# Side-chain swaps in an antibody Fv against a Cro/C1-type helix-turn-helix protein

The target was a Cro/C1-type helix-turn-helix DNA-binding domain protein, possibly represented here by a single domain. The site comprised several helices and their connecting loops, with a mix of charged, polar and nonpolar side chains.

Target sequence: MYHVDVNKLNGKIAERNTTKEALADAIGINRSTFYRRLKTSTLTIRDIHGICKELSLTANEAVEIFLAA

Starting Fv: VH: EVQLVESGGGLVQPGGSLRLSCVASGLNSDRIISSWVRQAPGKGLEWVSAIYTYYDYIYYSDSVKGRFTISRDSSMNTLYLQMDSLRVEDTAVYFCARRPLRPASRRPGGPNHQQYWGQGTLVTVSS VL: QSVVTQPPSVSAAPGQKVTISCSGGSFDDDYSDVSWYQQLPGTAPKLLIYDNNKRASGIPDRFSGSKSGTSATLDITGLQTGDEADYYCGTSDDDDSAAVFGGGTKLTVL

Here is the predicted structure of the unmutated complex.
Amino acid sequence: MYHVDVNKLNGKIAERNTTKEALADAIGINRSTFYRRLKTSTLTIRDIHGICKELSLTANEAVEIFLAA
Amino acid sequence: EVQLVESGGGLVQPGGSLRLSCVASGLNSDRIISSWVRQAPGKGLEWVSAIYTYYDYIYYSDSVKGRFTISRDSSMNTLYLQMDSLRVEDTAVYFCARRPLRPASRRPGGPNHQQYWGQGTLVTVSS
Amino acid sequence: QSVVTQPPSVSAAPGQKVTISCSGGSFDDDYSDVSWYQQLPGTAPKLLIYDNNKRASGIPDRFSGSKSGTSATLDITGLQTGDEADYYCGTSDDDDSAAVFGGGTKLTVL
Repeated sequence: MYHVDVNKLNGKIAERNTTKEALADAIGINRSTFYRRLKTSTLTIRDIHGICKELSLTANEAVEIFLAA
Repeated sequence: EVQLVESGGGLVQPGGSLRLSCVASGLNSDRIISSWVRQAPGKGLEWVSAIYTYYDYIYYSDSVKGRFTISRDSSMNTLYLQMDSLRVEDTAVYFCARRPLRPASRRPGGPNHQQYWGQGTLVTVSS
Repeated sequence: QSVVTQPPSVSAAPGQKVTISCSGGSFDDDYSDVSWYQQLPGTAPKLLIYDNNKRASGIPDRFSGSKSGTSATLDITGLQTGDEADYYCGTSDDDDSAAVFGGGTKLTVL
């Protein structure tokens, strides 16, 4: 079963000098919704596409973060 | 100064169609959540549809899904709501609302939450 | 499904304080954020409060919001006759793509 590697995601957020709050705002969802979806592993495809675009993730980075085994 | 002007409302029979427009001026951002919110006479607010123009994410309330289509014309900064298969319960003033957003790569300086509304256009669905 | 409840009306005298409540079965202690809107007679709504307690741009500090558990409140102090309006609370649905509005509260300034 695939899951989100939250540690790698947090690392990219820090590397891009931004925050989860700013990221949530940029992809058009409430901060509380973003935290809930991370905590419950319920990120949508739209969430993932927005996160990849906002953080300028490479394909390999996206696989490592969102398709972690 | 930001202004939103809705138009296209009117009287229509059940089963008919209308196209609403919302023209924005003074709002020049590629990252906008644009929404339609309606208010039936003497009733409260009901969200109808939204589009996030940067990502072209589109959302509909269950009450209008399959009947209404939200779209935009990027060259004119115009938001549209195509309303098909209209029902009496669709009778309302339809408001356009827009909320500009900031990219994640730019740190927010703290909360700066702006939301702009038009004055609404009346849609009456009556036989 | 998501139902957001507000009292239908409240009243207070000019200069006094009023509290408008908002509660909903969809509220979550950790994960729901409440917004408040003012609708003056014959006009469009205006955002007052977002993220439970943050004032929108240009909103005076006599408007304040709070959230505790499954309940939220809007406090208005120093009431003015111009505050007479309908007030709506709103929250996101499960998709966070839409607002779910309360039924509205009519404020009368006596």

All structures and outcomes came from computation, and none was measured experimentally. Binder residues carry the prefix H: (heavy chain) or L: (light chain), target residues have no prefix, and numbering is sequential along each chain. Each design was built on and compared with the template, the best design up to that point.

## Design 1: H:Tyr52Glu + L:Asp95Glu

The starting Fv could not be placed reliably on the target, so neither H:Tyr52 in CDR-H2 nor L:Asp95 in CDR-L3 had known partners. The swaps were computed to be unfavorable. The binding mode remained undefined, leaving no contacts to explain the result.

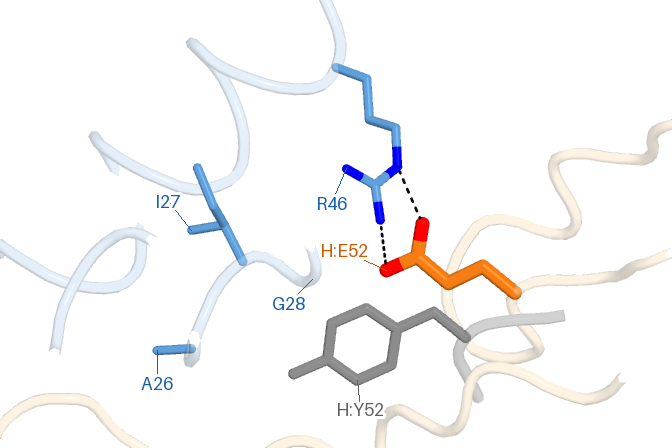
H:Tyr52Glu is shown near Ala26, Ile27, Gly28 and Arg46, with the old side chain gray, the new one orange and target residues blue. Dashes in these pictures mark polar contacts in a single prediction; the description keeps to bonds found in a majority of the models.

## Design 2: H:Ile33Lys + L:Ser92Pro

H:Ile33 in CDR-H1 and L:Ser92 in CDR-L3 likewise had no assignable contacts. This pair was predicted to stabilize the complex, and the design became the template. A defined pose emerged in which H:Lys33 hydrogen-bonded to the Gly28 backbone and L:Pro92 rested against Asn30. Lysine offers a donor that isoleucine lacks, and proline may have stiffened its loop, but their contributions were not separated.

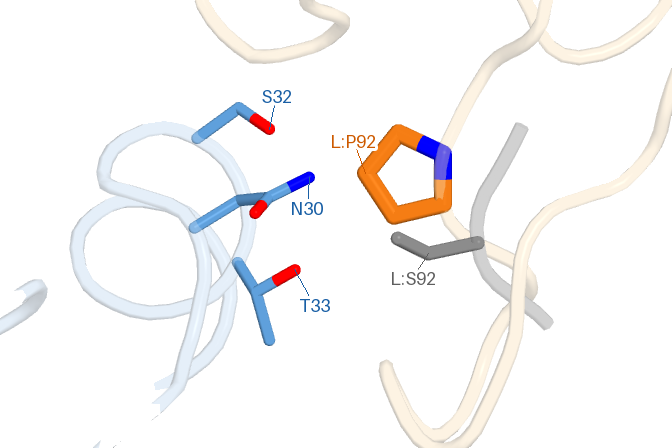
L:Ser92Pro is shown with Asn30, Ser32 and Thr33.

## Design 3: H:Arg31His + H:Lys33Thr + L:Pro92Ser + L:Asp95Tyr

Besides the contacts of H:Lys33 with Gly28 and L:Pro92 with Asn30, the template had a salt bridge from H:Arg31 to Glu54 and a hydrogen bond from the L:Asp95 backbone to Arg37. The combination was computed to be strongly unfavorable. No reliable pose remained. Shortening the basic side chains while reverting the proline probably removed too many anchors at once.

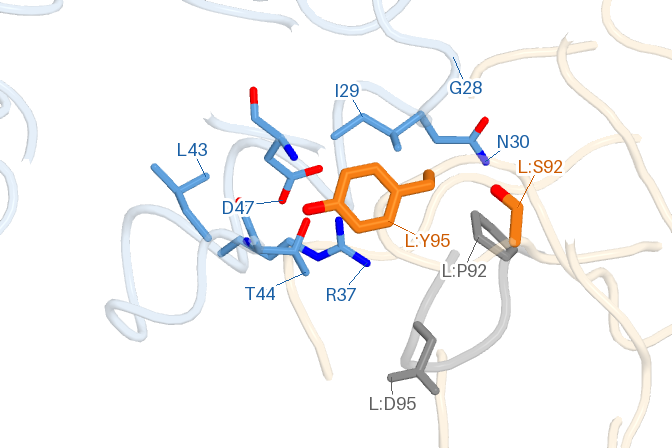
L:Asp95Tyr and L:Pro92Ser are shown near Gly28, Ile29, Asn30 and Arg37, with the variant laid onto the template's pose.

## Design 4: H:Arg99Lys + H:Pro111Tyr

In CDR-H3, H:Arg99 formed a salt bridge with Asp25, while H:Pro111 had no persistent partner. Predicted stability was essentially unchanged, and the template was kept. H:Lys99 only grazed Asp25, but H:Tyr111 lay against it, and the L:Tyr31 backbone gained a hydrogen bond to Ser32. These gains may have offset the lost bridge.

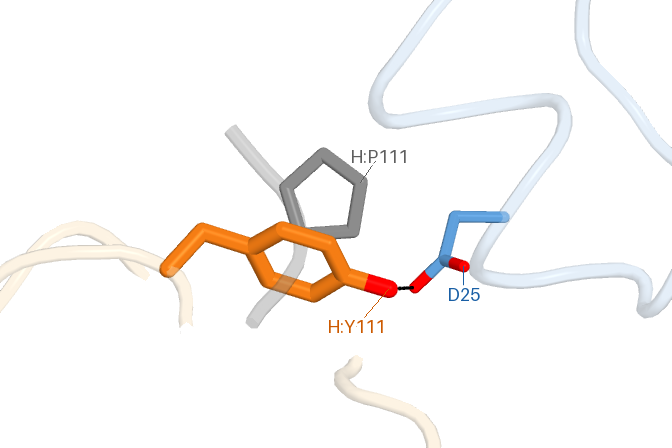
H:Pro111Tyr is shown with Asp25, with the old binder laid onto the new pose.

## Design 5: L:Tyr31Asn + L:Asp33Ser

In CDR-L1, L:Tyr31 lay against Tyr35, Arg36 and Lys39. L:Asp33 formed a salt bridge with Arg31 and a hydrogen bond to the Ser32 backbone. The swaps were predicted to destabilize the complex. L:Asn31 reached only Tyr35, L:Ser33 scarcely met Arg31, and L:Asp51 also lost contacts with that arginine. Smaller, neutral side chains probably covered this basic helix less well.

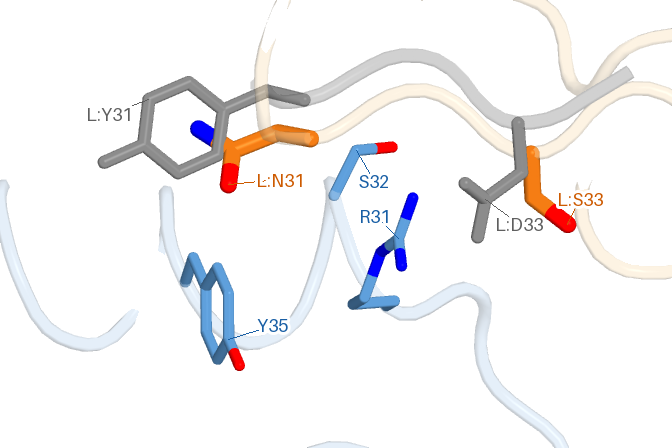
L:Tyr31Asn and L:Asp33Ser are shown with Arg31, Ser32 and Tyr35, with the old binder laid onto the new pose.

## Design 6: H:Tyr55Leu + H:Leu101Val + L:Asp93Asn + L:Ala98Gly

H:Tyr55 contacted Gly50 and Lys53 and hydrogen-bonded to Glu54. H:Leu101 brushed Asp25 and Gly28, L:Asp93 brushed Arg36, and L:Ala98 had no regular partner. Together the swaps were computed to be favorable, and all were carried into the next template.

H:Leu55 settled against Ile27 and Gly50, and H:Val101 against Asp25, while neither new light-chain residue held a contact. H:Tyr54 gained hydrogen bonds to Glu54 and, through its backbone, to Lys53, and H:Tyr59 bonded to Arg46. Leucine may have suited the nonpolar patch and let CDR-H2 seat more closely, although no swap was tested alone.

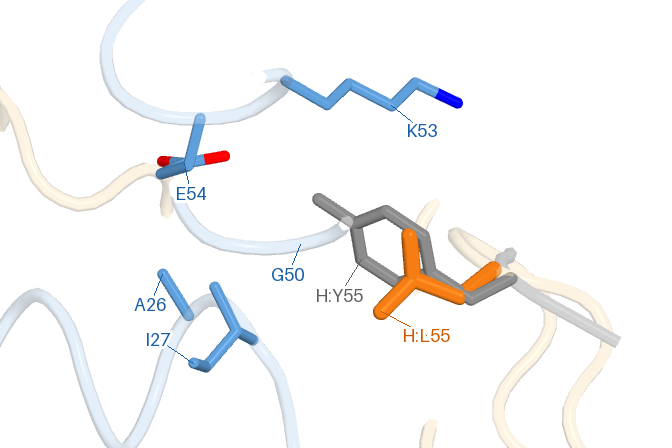
H:Tyr55Leu is shown with Ala26, Ile27, Gly50, Lys53 and Glu54.

## Design 7: H:Val101Gly + H:Gln114Ser + L:Asp33Leu + L:Asp95Asn

H:Val101 touched Asp25, L:Asp33 engaged Arg31 and Ser32, and the L:Asp95 backbone bonded to Arg37. H:Gln114 had no lasting contact. A large destabilization was predicted. The Fv could no longer be positioned with confidence. Removing negative charge opposite the arginines was a plausible cause, and glycine may also have loosened CDR-H3.

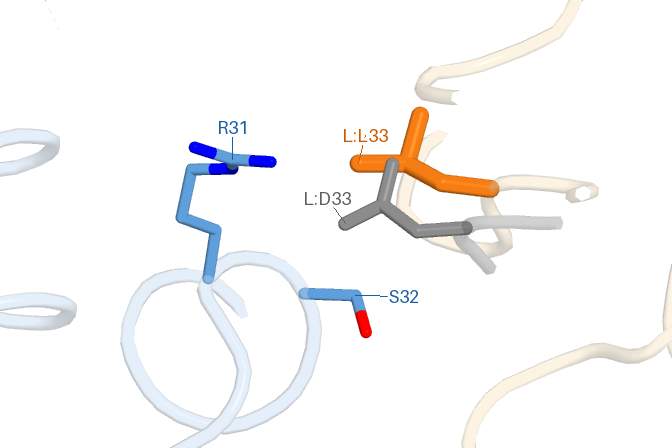
L:Asp33Leu is shown with Arg31 and Ser32.

## Design 8: H:Pro103Leu + L:Tyr31Leu

H:Pro103 in CDR-H3 lightly touched Ala26 and Glu54. L:Tyr31 lay against Tyr35 and Lys39, with its backbone bonded to Ser32. The pair was computed to be highly unfavorable.

H:Leu103 remained peripheral, and L:Leu31 kept the backbone bond but traded Tyr35 and Lys39 for Arg36. H:Lys33 switched from Gly28 to Asp25, H:Tyr54 lost its bond to Lys53, and H:Leu55 left Gly50. These distant losses suggested a shift of the whole binder.

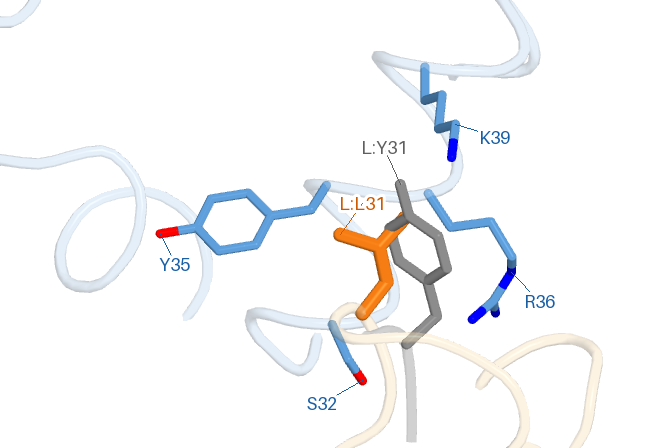
L:Tyr31Leu is shown with Ser32, Tyr35, Arg36 and Lys39.

## Design 9: H:Tyr52Arg + H:Tyr57Phe

H:Tyr52 covered Ala26, Ile27 and Gly28 and hydrogen-bonded to the Ala26 backbone, while H:Tyr57 leaned on Arg46. These swaps were predicted to destabilize the complex severely. H:Phe57 still met Arg46, but H:Arg52 touched only Gly28. The bonds from H:Lys33 to Gly28 and H:Tyr54 to Lys53 disappeared, although L:Asp94 gained a salt bridge with Arg36. A flexible cation was probably a poor substitute for a ring over this uncharged turn.

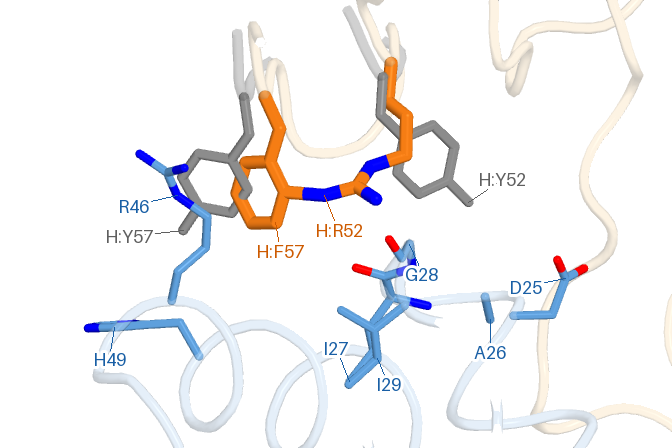
H:Tyr52Arg and H:Tyr57Phe are shown with Ala26, Ile27, Gly28, Arg46 and His49.

## Design 10: H:Ala104Val + L:Asp96Arg

H:Ala104 nestled among Thr18, Leu23 and Glu54, its backbone bonding to Thr18 and Glu54. L:Asp96 contacted Ile29 and hydrogen-bonded to Asn30 and Thr33. The computed effect was strongly unfavorable.

H:Val104 lost Thr18, and L:Arg96 held no target contact. New bonds to Asp47 and Arg36 formed elsewhere, but those to Gly28, Lys53 and Arg46 were lost. Aspartate can accept hydrogen bonds at the start of a helix, a role that arginine probably could not fill, and valine may have crowded its niche.

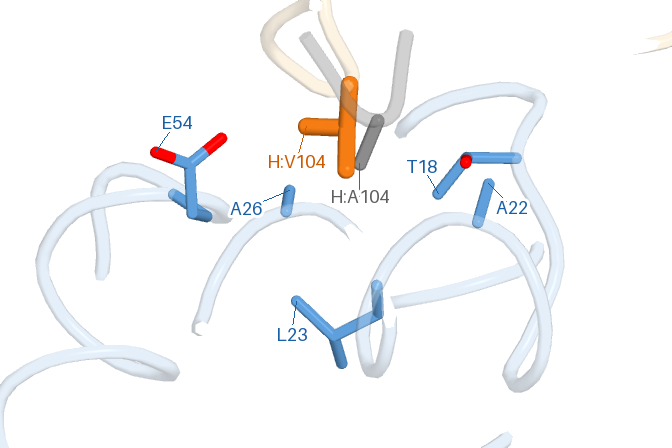
H:Ala104Val is shown with Thr18, Ala22, Leu23, Ala26 and Glu54.

## Design 11: H:Lys33Arg + L:Ser32Val + L:Asp33Leu + L:Asp94Glu

H:Lys33 bonded to the Gly28 backbone, and L:Asp33 to Arg31 and Ser32. L:Ser32 and L:Asp94 only skimmed Ser32 and Arg36, respectively. The complex was predicted to be greatly destabilized.

H:Arg33 preserved the Gly28 bond, and L:Val32 and L:Glu94 stayed marginal. L:Leu33 still touched Arg31 but lost the salt bridge and the hydrogen bonds to Ser32, making it the likeliest contributor. Bonds from H:Tyr54, H:Tyr59 and L:Asp51 also vanished.

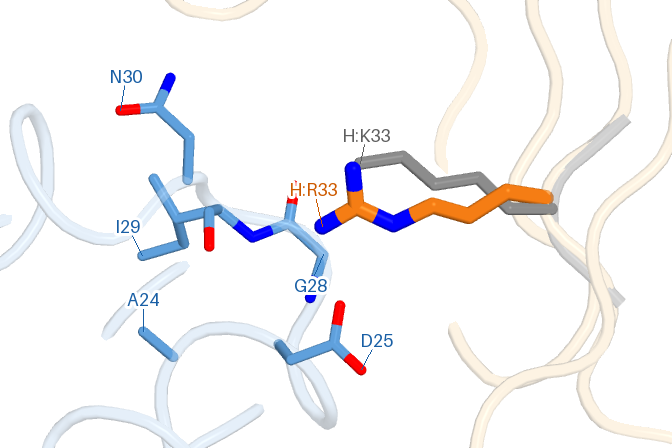
H:Lys33Arg is shown with Asp25, Gly28, Ile29 and Asn30.

## Design 12: H:Tyr52Asn + H:Val101Ile

H:Tyr52 spanned Ala26 to Gly28, and H:Val101 sat against Asp25. This design was computed to be unfavorable. H:Asn52 hydrogen-bonded to the backbone of Ile27 and Gly28, H:Ile101 moved to Ala26, and H:Tyr59 released Arg46. Polar bonds apparently did not fully replace the broad contact of the ring.

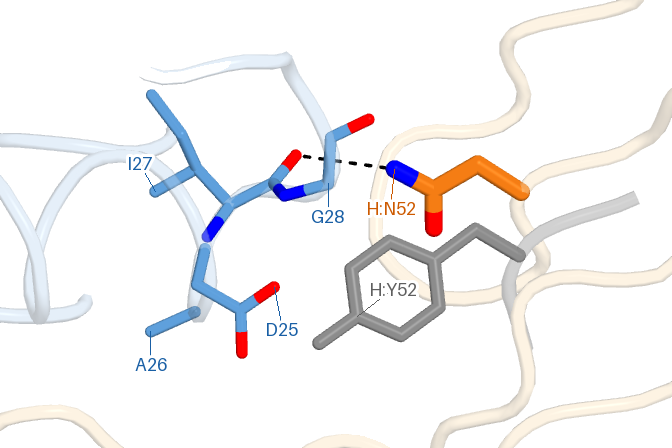
H:Tyr52Asn is shown with Asp25, Ala26, Ile27 and Gly28.

## Design 13: H:Tyr57Val + H:Pro103Tyr

H:Tyr57 rested on Arg46, and H:Pro103 made glancing contact with Ala26 and Glu54. The swaps were predicted to destabilize the complex substantially. H:Val57 still reached Arg46, and H:Tyr103 just grazed Glu54. However, H:Lys33 moved from Gly28 to Asp25, H:Tyr54 lost its bond to Lys53, and H:Ala104 drew away from Thr18. The contacts of the swapped residues did not explain this rearrangement.

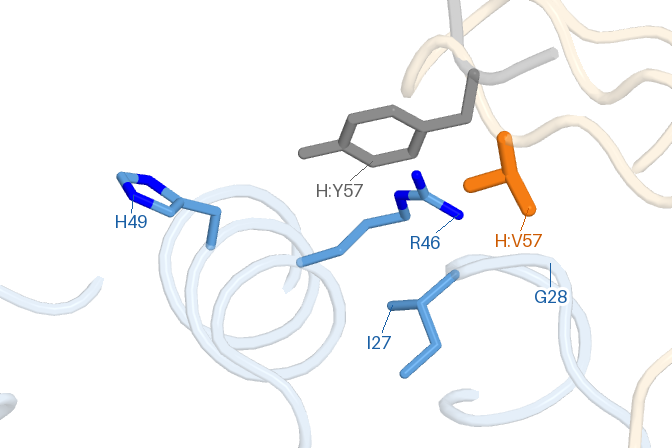
H:Tyr57Val is shown with Ile27, Gly28, Arg46 and His49.

## Design 14: H:Pro103Tyr + L:Tyr31Met

H:Pro103 lay at the fringe of Ala26 and Glu54, while L:Tyr31 engaged Ser32, Tyr35 and Lys39. The pair was computed to be about neutral and was not retained. H:Tyr103 stayed peripheral, L:Met31 lay against Tyr35 and Arg36, and H:Ser105 gained a bond to the Arg16 backbone. Methionine may have been long and pliable enough to stand in for the ring. The tolerance of H:Tyr103 here pointed to H:Tyr57Val as the more damaging swap in design 13.

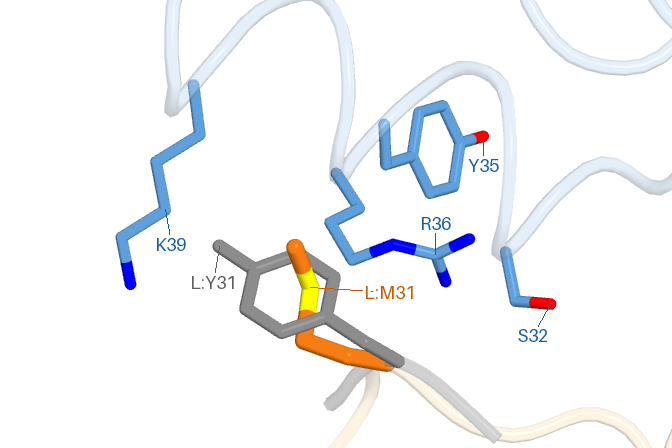
L:Tyr31Met is shown with Ser32, Tyr35, Arg36 and Lys39.

## Design 15: H:Ile58Thr + H:Pro111Ser

Neither H:Ile58 in CDR-H2 nor H:Pro111 in CDR-H3 touched the target consistently. The swaps were predicted to stabilize the complex, and this design became the template.

The H:Thr58 backbone bonded to Arg46, which H:Tyr59 released, while H:Ser111 made no regular contact. H:Tyr57 gained a hydrogen bond to His49, and H:Arg107 came against Ala22 and Asp25, although H:Ala104 lost Leu23. The benefit was probably indirect, arising from adjustments in loop shape.

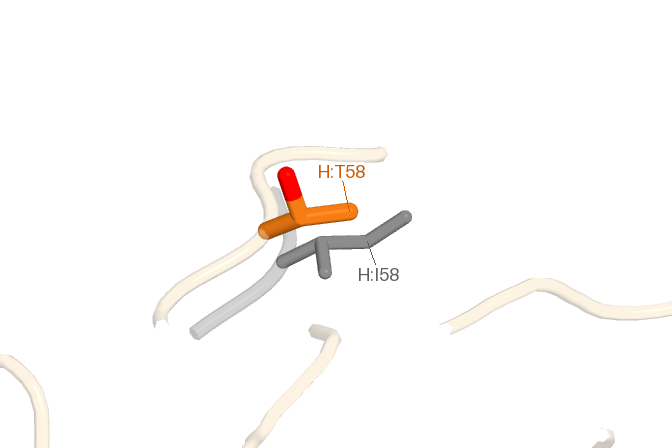
H:Ile58Thr is shown, with no target residue close enough to be drawn.

## Design 16: H:Tyr52Lys + H:Leu55Tyr + H:Thr58Val + H:Ala104Arg

H:Tyr52 covered Ala26 to Gly28, H:Leu55 met Ile27 and Gly50, and the H:Thr58 backbone bonded to Arg46. H:Ala104 fitted among Thr18, Ala22 and Glu54. This set was computed to be very unfavorable.

H:Arg104 gained a salt bridge with Glu54 and a bond to the Arg16 backbone. However, H:Lys52 reached only Gly28, H:Tyr55 merely brushed Lys53, and H:Val58 lost contact. The bonds from H:Lys33 to Gly28, H:Tyr54 to Lys53 and H:Tyr57 to His49 also broke. The new charge pairing apparently could not compensate for an unseated CDR-H2.

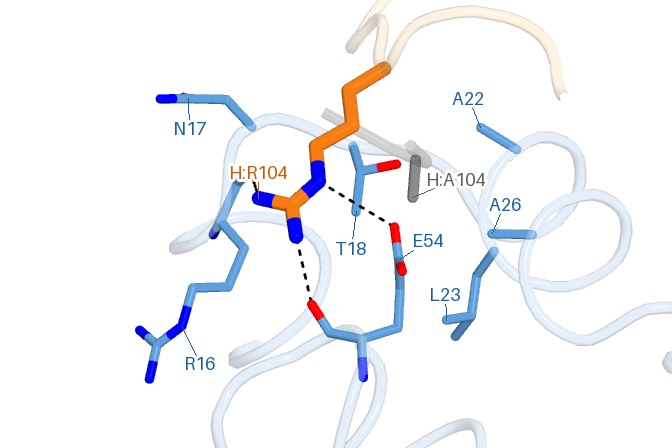
H:Ala104Arg is shown with Arg16, Thr18, Ala22 and Glu54.

## Design 17: H:Asp56Gly + L:Asp95Lys

H:Asp56 in CDR-H2 had no persistent partner, and the L:Asp95 backbone bonded to Arg37. A large loss of stability was predicted. H:Gly56 stayed out of contact, and the L:Lys95 backbone bonded to Thr33 instead. H:Lys33 lost its bond to Gly28, and H:Tyr54 lost those to Lys53 and Glu54. Charge reversal beside the basic helix may have displaced the binder, or glycine may have relaxed CDR-H2.

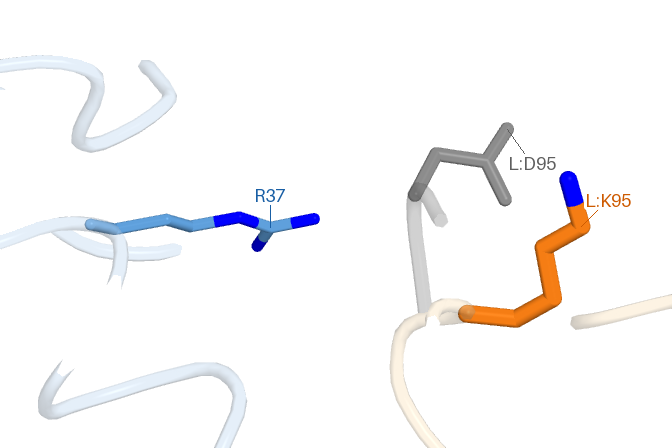
L:Asp95Lys is shown with Arg37.

## Final design and interface preferences

Design 15 was the best overall and was computed to be far more favorable than the starting Fv, with a moderately confident interface. It carried H:Ile33Lys + H:Tyr55Leu + H:Ile58Thr + H:Leu101Val + H:Pro111Ser + L:Ser92Pro + L:Asp93Asn + L:Ala98Gly.

Final Fv: VH: EVQLVESGGGLVQPGGSLRLSCVASGLNSDRIKSSWVRQAPGKGLEWVSAIYTYLDYTYYSDSVKGRFTISRDSSMNTLYLQMDSLRVEDTAVYFCARRPVRPASRRPGGSNHQQYWGQGTLVTVSS VL: QSVVTQPPSVSAAPGQKVTISCSGGSFDDDYSDVSWYQQLPGTAPKLLIYDNNKRASGIPDRFSGSKSGTSATLDITGLQTGDEADYYCGTPNDDDSGAVFGGGTKLTVL

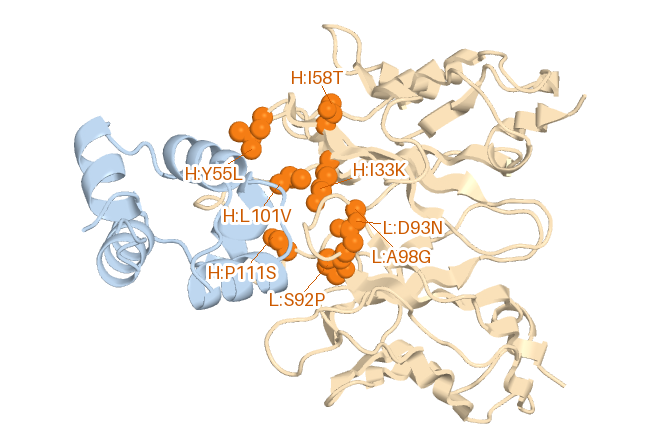
The final complex is shown with the target pale blue, the binder pale orange and side chains that differ from the start as orange spheres.

Because swaps were always combined, preferences at single positions were inferred. On the heavy chain, the predictions favored a long donor at H:33 for the Gly28 backbone, tyrosine at H:52 over Ala26 to Gly28, and leucine at H:55 against Ile27 and Gly50. The favored interface also used H:Tyr54 at Lys53 and Glu54, H:Tyr57 and H:Thr58 at Arg46, and compact side chains at H:101 and H:104. Arginines met the target's acids, with H:Arg31 at Glu54 and H:Arg99 and H:Arg107 at Asp25.

On the light chain, the predictions favored acidic residues facing the helix from Arg31 to Lys39: L:Asp33 and L:Asp51 at Arg31, L:Asp95 near Arg37, and L:Asp96 at Asn30 and Thr33. They also favored proline at L:92 and tyrosine or methionine at L:31 against Tyr35.

The predictions argued against neutralizing or reversing the charge at L:33, L:95 or L:96, and against replacing the tyrosines at H:52 or H:57. They also disfavored swaps that disturbed the bonds from H:Lys33 to Gly28 or H:Tyr54 to Lys53, even when new salt bridges formed elsewhere.